The starting design was a 90-residue helical minibinder that lay against a tail assembly chaperone through its third and fourth helices. All structures and changes in binding described here were computed, not measured.

Target: MSSKSIEDRKAALFARTSTPVLLQSAATLEALSSPTADQRMVRAWTFDEIERRVGKITLDEEPEFERVYDETDSYLAALVALRPQLAK

Starting design: MEDIEEIIRRVFELLDIYFSMPDEYDEELREIFEEFREAFERGESREVIDRLLEIIFERVRYYRKHNKEPYFILREMLRLLRRIRRRLRR

Predicted complex (target, then binder):
Amino acid sequence: MSSKSIEDRKAALFARTSTPVLLQSAATLEALSSPTADQRMVRAWTFDEIERRVGKITLDEEPEFERVYDETDSYLAALVALRPQLAK
Amino acid sequence: MEDIEEIIRRVFELLDIYFSMPDEYDEELREIFEEFREAFERGESREVIDRLLEIIFERVRYYRKHNKEPYFILREMLRLLRRIRRRLRR
């Protein structure tokens, strides 16, 4: 029985899932008022995959990410602000 | 009387809060902060600050994505560490 890394499990979860569908999933998961531990984990994994596709926020970009995050209370909104390709 | 020492003291206060939180065991972070503390006492903290910033920034992204309480503590540490780095470059 071969073992899989966490990264292999994440990749399998998101195989054949388009970026627009991932964005919809992230928005739904972020909107949950009382997420379970599994839902928080899947939310984090969904954002990990989106960032893998469009590029992680860098340290130089972090102040702007924080500003948008504080204004919107939304990881997704802040990510889209710094990665405009996600907005279409 | 350098502001940098006050900033460092505030970072270690936040670190104590972080390590007191339930389920937050983070050996990598403990080790790099201990290295930083020792380097600062020798006047050599410039050699460690970038590594510390990288690790703290990774933790900030992690906890923010997981919507977990340590995010706010780590974010404040990150802000203070960026101020320390600016002063160390003078």
């Amino acid at each position: 029985m071969s073992s899989k890394s966490i990264e292999d499990r994440k990749a399998a979860l998101f195989a054949r899932t388009s970026t627009p569908v991932l964005l919809q999933s992230a928005a739904t998961l972020e909107a949950l008022s009382s997420p379970t531990a599994d839902q928080r984990m899947v939310r984090a994994w969904t954002f990990d995959e989106i960032e893998r596709r469009v590029g992680k926020i860098t340290l130089d970009e972090e102040p702007e990410f924080e500003r948008v995050y504080d204004e919107t209370d939304s990881y997704l909104a802040a990510l889209v602000a710094l990665r405009p390709q996600l907005a279409k | 009387m350098e502001d940098i020492e006050e900033i460092i003291r505030r970072v270690f206060e936040l670190l104590d809060i972080y390590f007191s939180m339930p389920d937050e065991y983070d050996e990598e972070l403990r080790e790099i902060f201990e290295e930083f503390r020792e380097a600062f006492e020798r006047g050599e903290s410039r050699e460690v600050i970038d590594r510390l910033l990288e690790i703290i920034f990774e933790r900030v992204r992690y906890y923010r994505k997981h919507n977990k309480e340590p995010y706010f503590i780590l974010r404040e540490m990150l802000r203070l560490l960026r101020r320390i780095r600016r002063r160390l470059r003078r």

On helix 3, binder Leu53 and Phe57 covered the area around target Leu59, while Arg64, Lys65 and His66 met a mixed aromatic and acidic surface. On helix 4, binder Arg75 and Arg79 faced target Glu66 and Asp70. Each variant was compared with its parent, the best design up to that point.

The first variant changed phenylalanine 57 to isoleucine, replacing a ring that rested on target Ile57, Thr58, Leu59 and Glu62. With this mutation, predicted binding fell sharply. No reliable binding arrangement emerged, suggesting that a branched aliphatic group could not stand in for a flat ring.

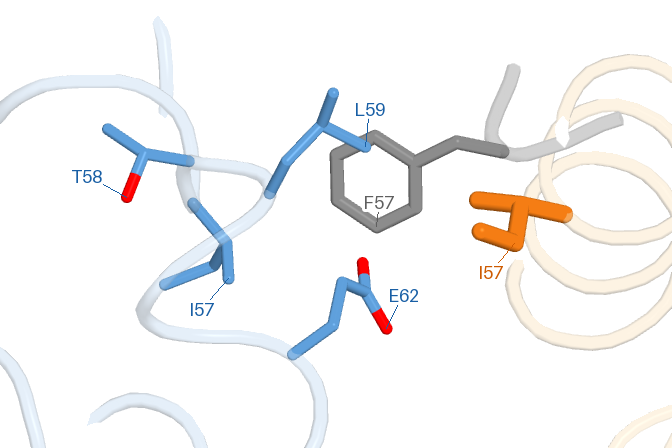
Binder phenylalanine 57 to isoleucine beside target Ile57, Thr58, Leu59 and Glu62, with the old side chain gray, the new one orange and the target blue. Throughout, dashed lines are the polar contacts of just the one model drawn; the discussion ignores those that don't recur across predictions.

Next came leucine 53 to isoleucine, phenylalanine 57 to aspartate and arginine 61 to tyrosine. The first two residues had touched target Leu59, and the arginine had grazed target Lys56 and Ile57. Once these were introduced, the modelled interaction weakened greatly. The binder shifted, and none of the new residues held a contact. Aspartate may have been repelled by target Glu62, though its effect was not isolated.

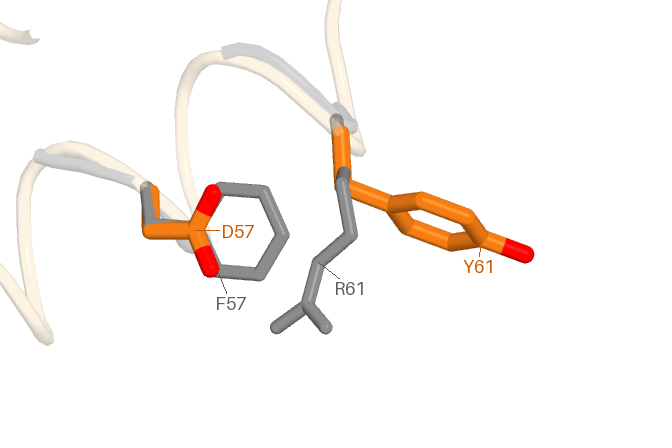
Phenylalanine 57 to aspartate and arginine 61 to tyrosine, with the old binder laid onto the new pose and no target residue near enough to draw.

Arginine 79 to serine replaced a helix 4 residue that formed salt bridges with target Glu66 and Asp70. The computed result was weaker binding. Serine made no lasting contact, presumably lacking both the reach and the charge to engage these acids.

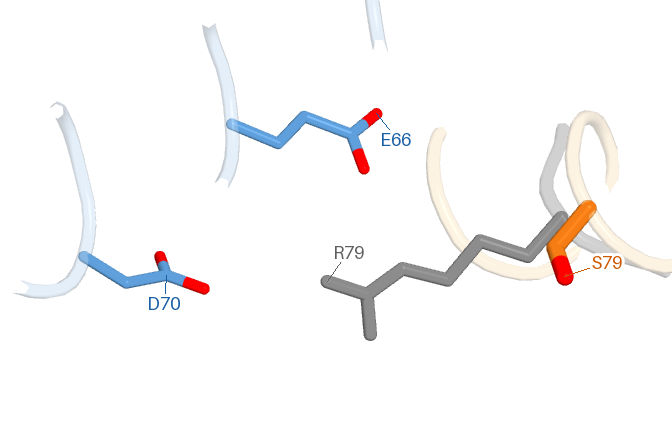
Arginine 79 to serine, with target Glu66 and Asp70.

Arginine 64 to lysine altered a residue that paired with target Glu62 and leaned on target Phe65, Tyr69 and Tyr75. This variant probably bound worse, by prediction. Lysine kept both tyrosines and hydrogen-bonded to target Tyr69 and the Arg43 backbone, but left Glu62 and Phe65. Salt bridges rearranged elsewhere, so the cause was hard to place.

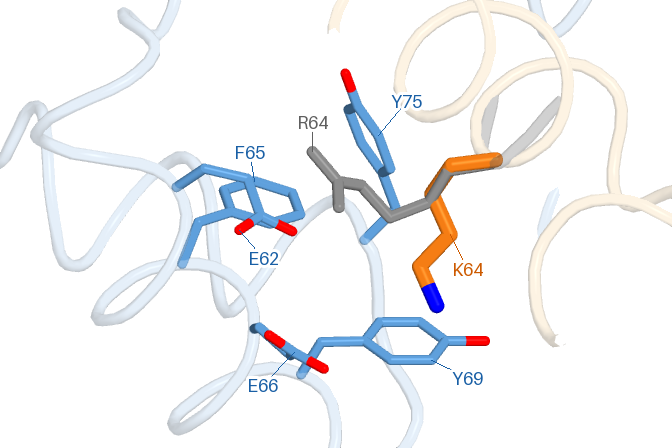
Arginine 64 to lysine, with target Glu62, Phe65, Glu66, Tyr69 and Tyr75.

Another variant combined valine 60 to threonine, arginine 64 to alanine, lysine 65 to methionine and arginine 82 to tyrosine. The valine had brushed target Glu62, and Arg82 had touched target Pro63. The lysine had lain along target Ala44, Phe47 and Tyr75 while pairing with Asp48 and Glu51. In silico, affinity declined steeply relative to the parent. The complex could not be modelled with confidence, plausibly because so much positive charge was withdrawn from an acidic surface.

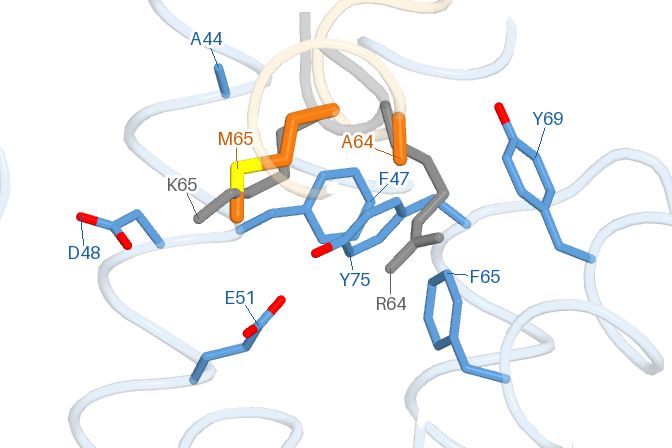
Lysine 65 to methionine and arginine 64 to alanine, with target Ala44, Phe47, Asp48, Glu51, Phe65, Tyr69 and Tyr75.

Arginine 75 to leucine replaced a side chain that lay against target Glu66 and bridged to Asp70. With this change, predicted binding went down. Leucine still touched Glu66 but could not pair with Asp70, which likely contributed.

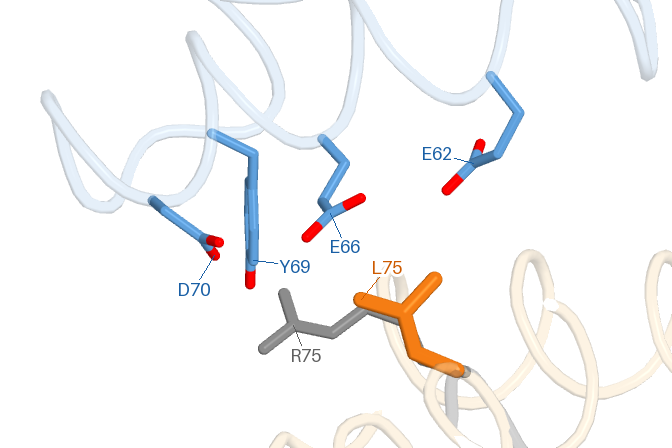
Arginine 75 to leucine, with target Glu62, Glu66, Tyr69 and Asp70.

Leucine 53 to tryptophan, lysine 65 to phenylalanine and arginine 82 to phenylalanine put rings where the binder had met target Leu59, the Asp48 and Glu51 pair, and Pro63, respectively. Once they were in place, the computed interaction weakened severely. No dependable pose was found, and either added bulk or lost charge could have been responsible.

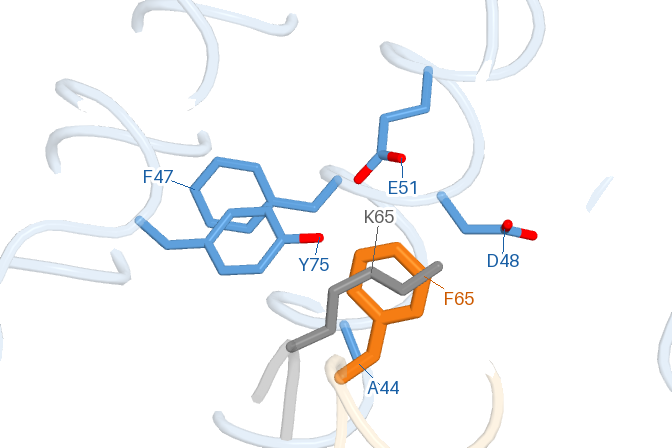
Lysine 65 to phenylalanine, with target Ala44, Phe47, Asp48, Glu51 and Tyr75.

The next variant carried glutamate 2 to methionine, leucine 53 to methionine, histidine 66 to arginine and glutamate 76 to glycine. Neither glutamate had engaged the target, while the leucine had touched target Leu59 and the histidine target Ala44. The calculation gave tighter binding, and this became the parent. Met53 and Arg66 kept those contacts, and Arg66 added a salt bridge to target Asp48 despite the like charge of target Lys10 nearby. That bridge may have helped, as may shedding two acids, but no mutation was tested alone.

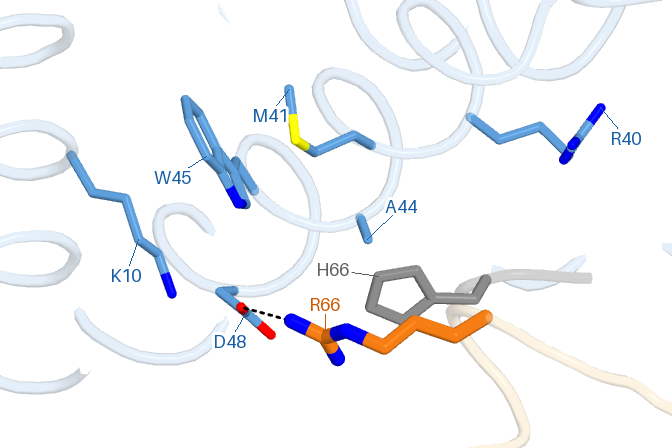
Histidine 66 to arginine, with target Lys10, Arg40, Met41, Ala44, Trp45 and Asp48.

Arginine 66 to leucine, arginine 75 to glutamine and arginine 82 to isoleucine followed. The first two arginines had paired with target Asp48 and Asp70, and the third now touched target Pro63 and hydrogen-bonded to the Leu59 backbone. This variant was expected to bind far worse. Leu66 settled against target Arg40 and Ala44, Gln75 hydrogen-bonded to target Glu66, and Ile82 lost contact. The neutral contacts apparently could not make up for the salt bridges.

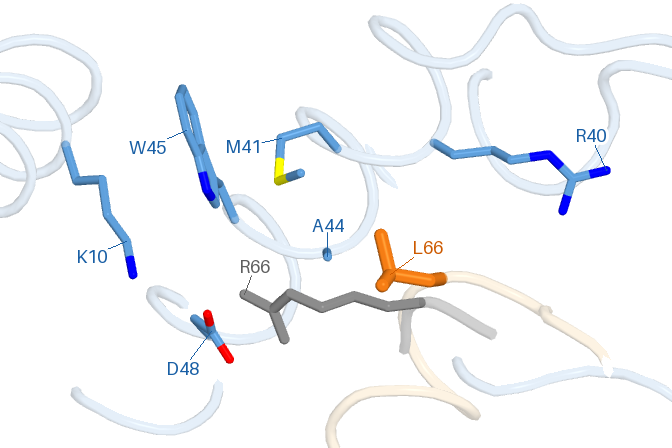
Arginine 66 to leucine, with target Lys10, Arg40, Met41, Ala44, Trp45 and Asp48.

Arginine 75 to lysine kept the charge on the residue facing target Glu66 and Asp70. In silico, affinity declined from the parent's level. Lysine retained both contacts, so these did not explain the drop, although binder Arg66 and Lys68 lost their bridges to target Asp48 and Asp73.

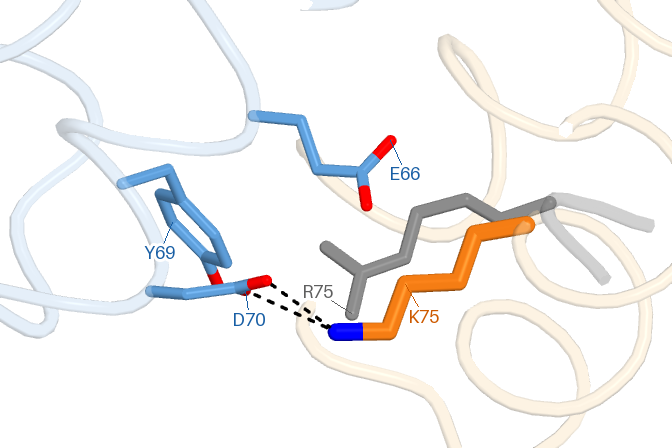
Arginine 75 to lysine, with target Glu66, Tyr69 and Asp70.

Phenylalanine 57 to tyrosine came with arginine 61 to glutamine and leucine 78 to isoleucine. The ring and the leucine had both met target Leu59, and the arginine had bonded to the target Ile57 backbone, close to the positive Lys56. With these mutations, predicted binding stayed about level, and the parent was kept. Tyr57 preserved the ring's packing and added hydrogen bonds to target Glu62 and the Ile57 and Thr58 backbone. Gln61 kept the backbone bond and Ile78 stayed on Leu59, so the set looked conservative.

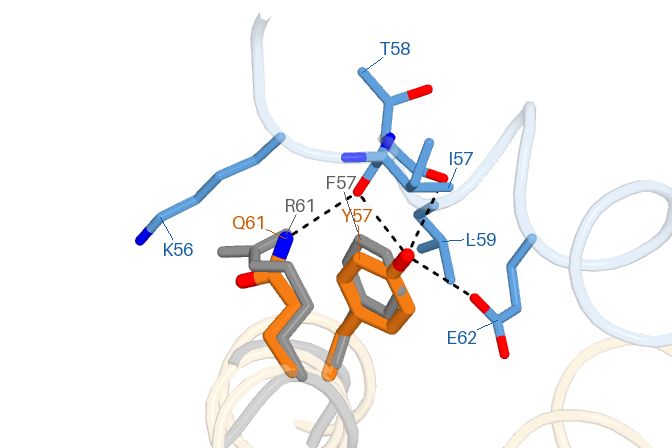
Phenylalanine 57 to tyrosine and arginine 61 to glutamine, with target Lys56, Ile57, Thr58, Leu59 and Glu62.

Phenylalanine 57 to tyrosine recurred alongside lysine 65 to arginine, arginine 82 to glutamine and arginine 85 to lysine. The lysine had bridged target Asp48 and Glu51, Arg82 had met target Leu59 and Pro63, and Arg85 had only skimmed Leu59. Once all four were introduced, the modelled interaction weakened drastically. The binder's placement became uncertain. Since tyrosine had just been tolerated, suspicion fell mainly on positions 65 and 82.

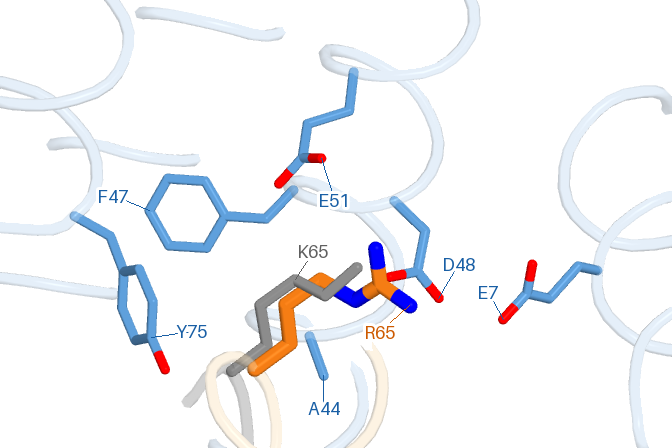
Lysine 65 to arginine, with target Glu7, Ala44, Phe47, Asp48, Glu51 and Tyr75.

Phenylalanine 57 to histidine put a smaller, polar ring on the target stretch from Ile57 to Glu62. The computed outcome was tighter binding, making this the parent. Histidine lay against target Thr58, Leu59 and Glu62 and hydrogen-bonded to Glu62, while binder Phe72 reached target Tyr69. A compact ring able to donate a hydrogen bond seemed to suit this partly polar patch.

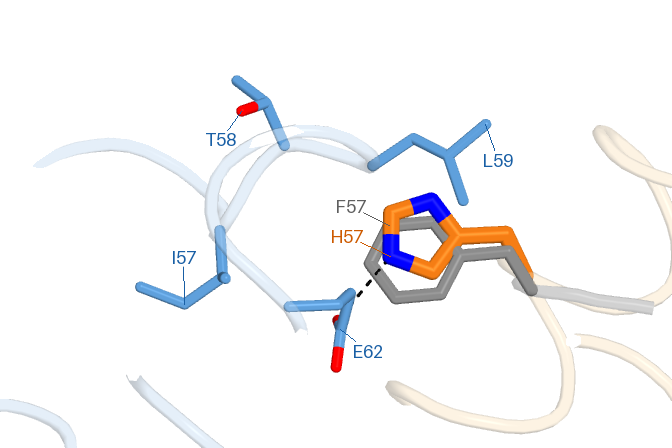
Phenylalanine 57 to histidine, with target Ile57, Thr58, Leu59 and Glu62.

Glutamate 24 to glycine, arginine 64 to threonine and proline 70 to lysine came together. Only the arginine had engaged the target, at Glu62, Phe65 and Tyr75. This variant was predicted to bind better and became the parent. Thr64 kept both aromatic contacts without the salt bridge, while Gly24 and Lys70 made no steady contact. Binder Arg61 now paired with target Glu51 as well as Glu62, and His57 bonded to the target Ile57 backbone. The shorter side chain may have let its neighbors settle, though the other mutations could share the credit.

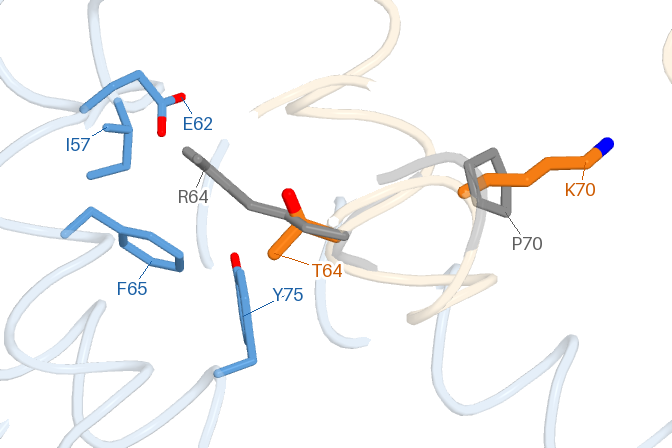
Arginine 64 to threonine and proline 70 to lysine, with target Ile57, Glu62, Phe65 and Tyr75.

The following variant made glutamate 54 to leucine, histidine 57 to serine, arginine 61 to tryptophan and arginine 75 to lysine. The glutamate had been free of the target, the histidine and Arg61 had shared target Glu62, and Arg75 had paired with target Asp70. In silico, affinity fell far below the parent's. No trustworthy complex formed, consistent with losing both the ring and the neighboring salt bridges.

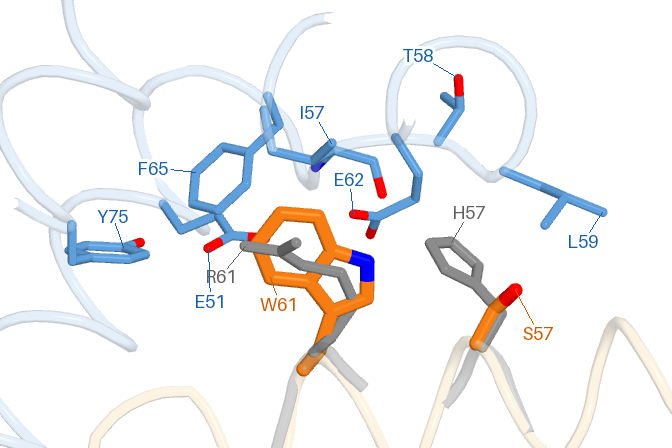
Arginine 61 to tryptophan and histidine 57 to serine, laid onto the earlier pose, with target Glu51, Ile57, Thr58, Leu59, Glu62, Phe65 and Tyr75.

Valine 60 to glutamine, lysine 65 to isoleucine, tyrosine 71 to arginine and arginine 75 to lysine replaced residues that had met, in turn, target Glu62, Asp48 and Glu51, Tyr69, and Asp70. With these changes, predicted binding dropped heavily. Gln60 hydrogen-bonded to target Glu62 and Glu66, and Arg71 and Lys75 both paired with target Asp70, which binder Arg79 released. Ile65 kept hydrophobic contacts but had no salt bridges, a loss that may have outweighed the additions.

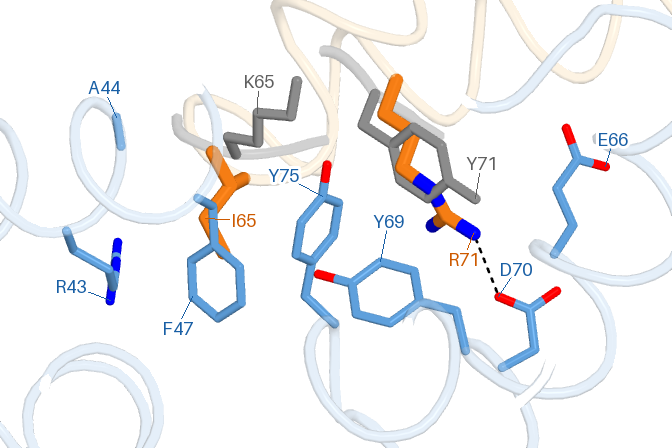
Lysine 65 to isoleucine and tyrosine 71 to arginine, with target Arg43, Ala44, Phe47, Glu66, Tyr69, Asp70 and Tyr75.

Lysine 65 to phenylalanine, arginine 66 to alanine, tyrosine 71 to arginine and arginine 79 to lysine were then combined. The first two residues had shared target Asp48, the tyrosine had touched target Tyr69, and Arg79 had bridged target Glu66 and Asp70. Once they were introduced, the computed interaction weakened markedly. The pose was unresolved, perhaps because Asp48 had lost its partners.

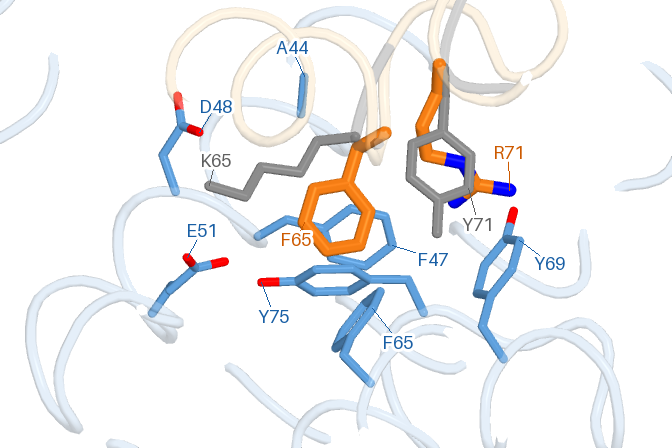
Lysine 65 to phenylalanine and tyrosine 71 to arginine, laid onto the earlier pose, with target Ala44, Phe47, Asp48, Glu51, Phe65, Tyr69 and Tyr75.

Glutamate 54 to arginine, arginine 61 to alanine and arginine 66 to lysine altered a noncontacting residue, a partner of target Glu51 and Glu62, and a partner of target Asp48. The calculation gave much weaker binding. The binder adopted a different pose in which none of the three held the target, suggesting that one or both original arginines had helped to position it.

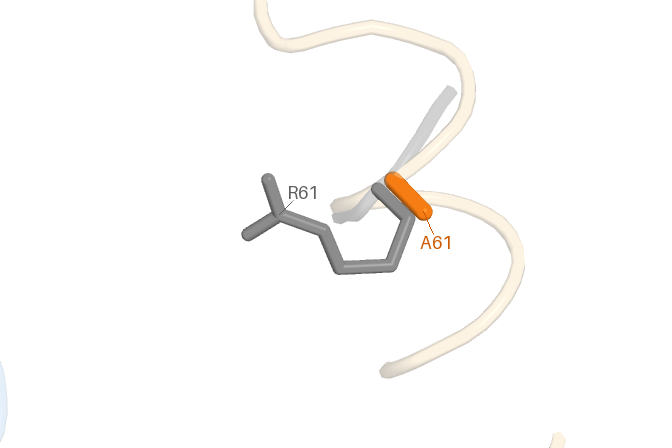
Arginine 61 to alanine, with the old binder laid onto the new pose and no target residue near enough to draw.

The best design overall carried Met2, Gly24, Met53, His57, Thr64, Arg66, Lys70 and Gly76. It had a confidently modelled interface and was predicted to bind far better than the start.

Final design: MMDIEEIIRRVFELLDIYFSMPDGYDEELREIFEEFREAFERGESREVIDRLMEIIHERVRYYTKRNKEKYFILRGMLRLLRRIRRRLRR

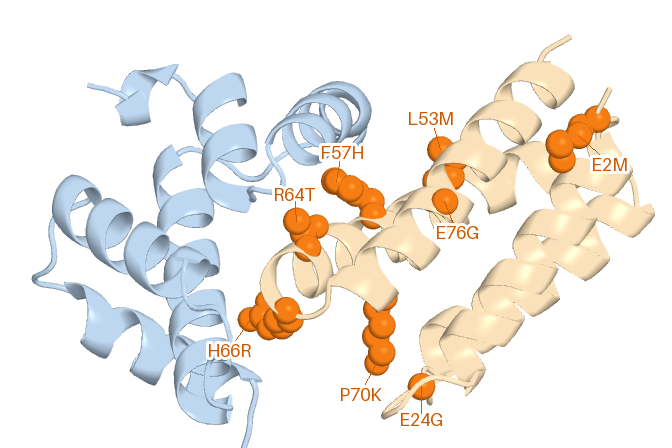
The final complex, with the target pale blue, the binder pale orange and side chains that differ from the start as orange spheres.

The predictions favored long, positive side chains facing the target's acids: binder Arg61 at Glu51 and Glu62, Lys65 and Arg66 at Asp48, Lys68 at Asp73, and Arg75 and Arg79 at Asp70. Charge alone was not enough, since lysine fell short of arginine at binder position 75. Every variant replacing binder Lys65 or Arg82 fared far worse, though always in company with other mutations.

Between the charges, the predictions favored a ring at binder position 57, preferably histidine. The best design also had Met53 and Leu78 around target Leu59, a small Thr64 against target Phe65 and Tyr75, and Tyr71 and Phe72 on target Tyr69. The changes to avoid, on these predictions, were giving up the ring at 57, putting lysine at 64, and trading the salt bridges of 65, 66, 75 or 79 for neutral side chains.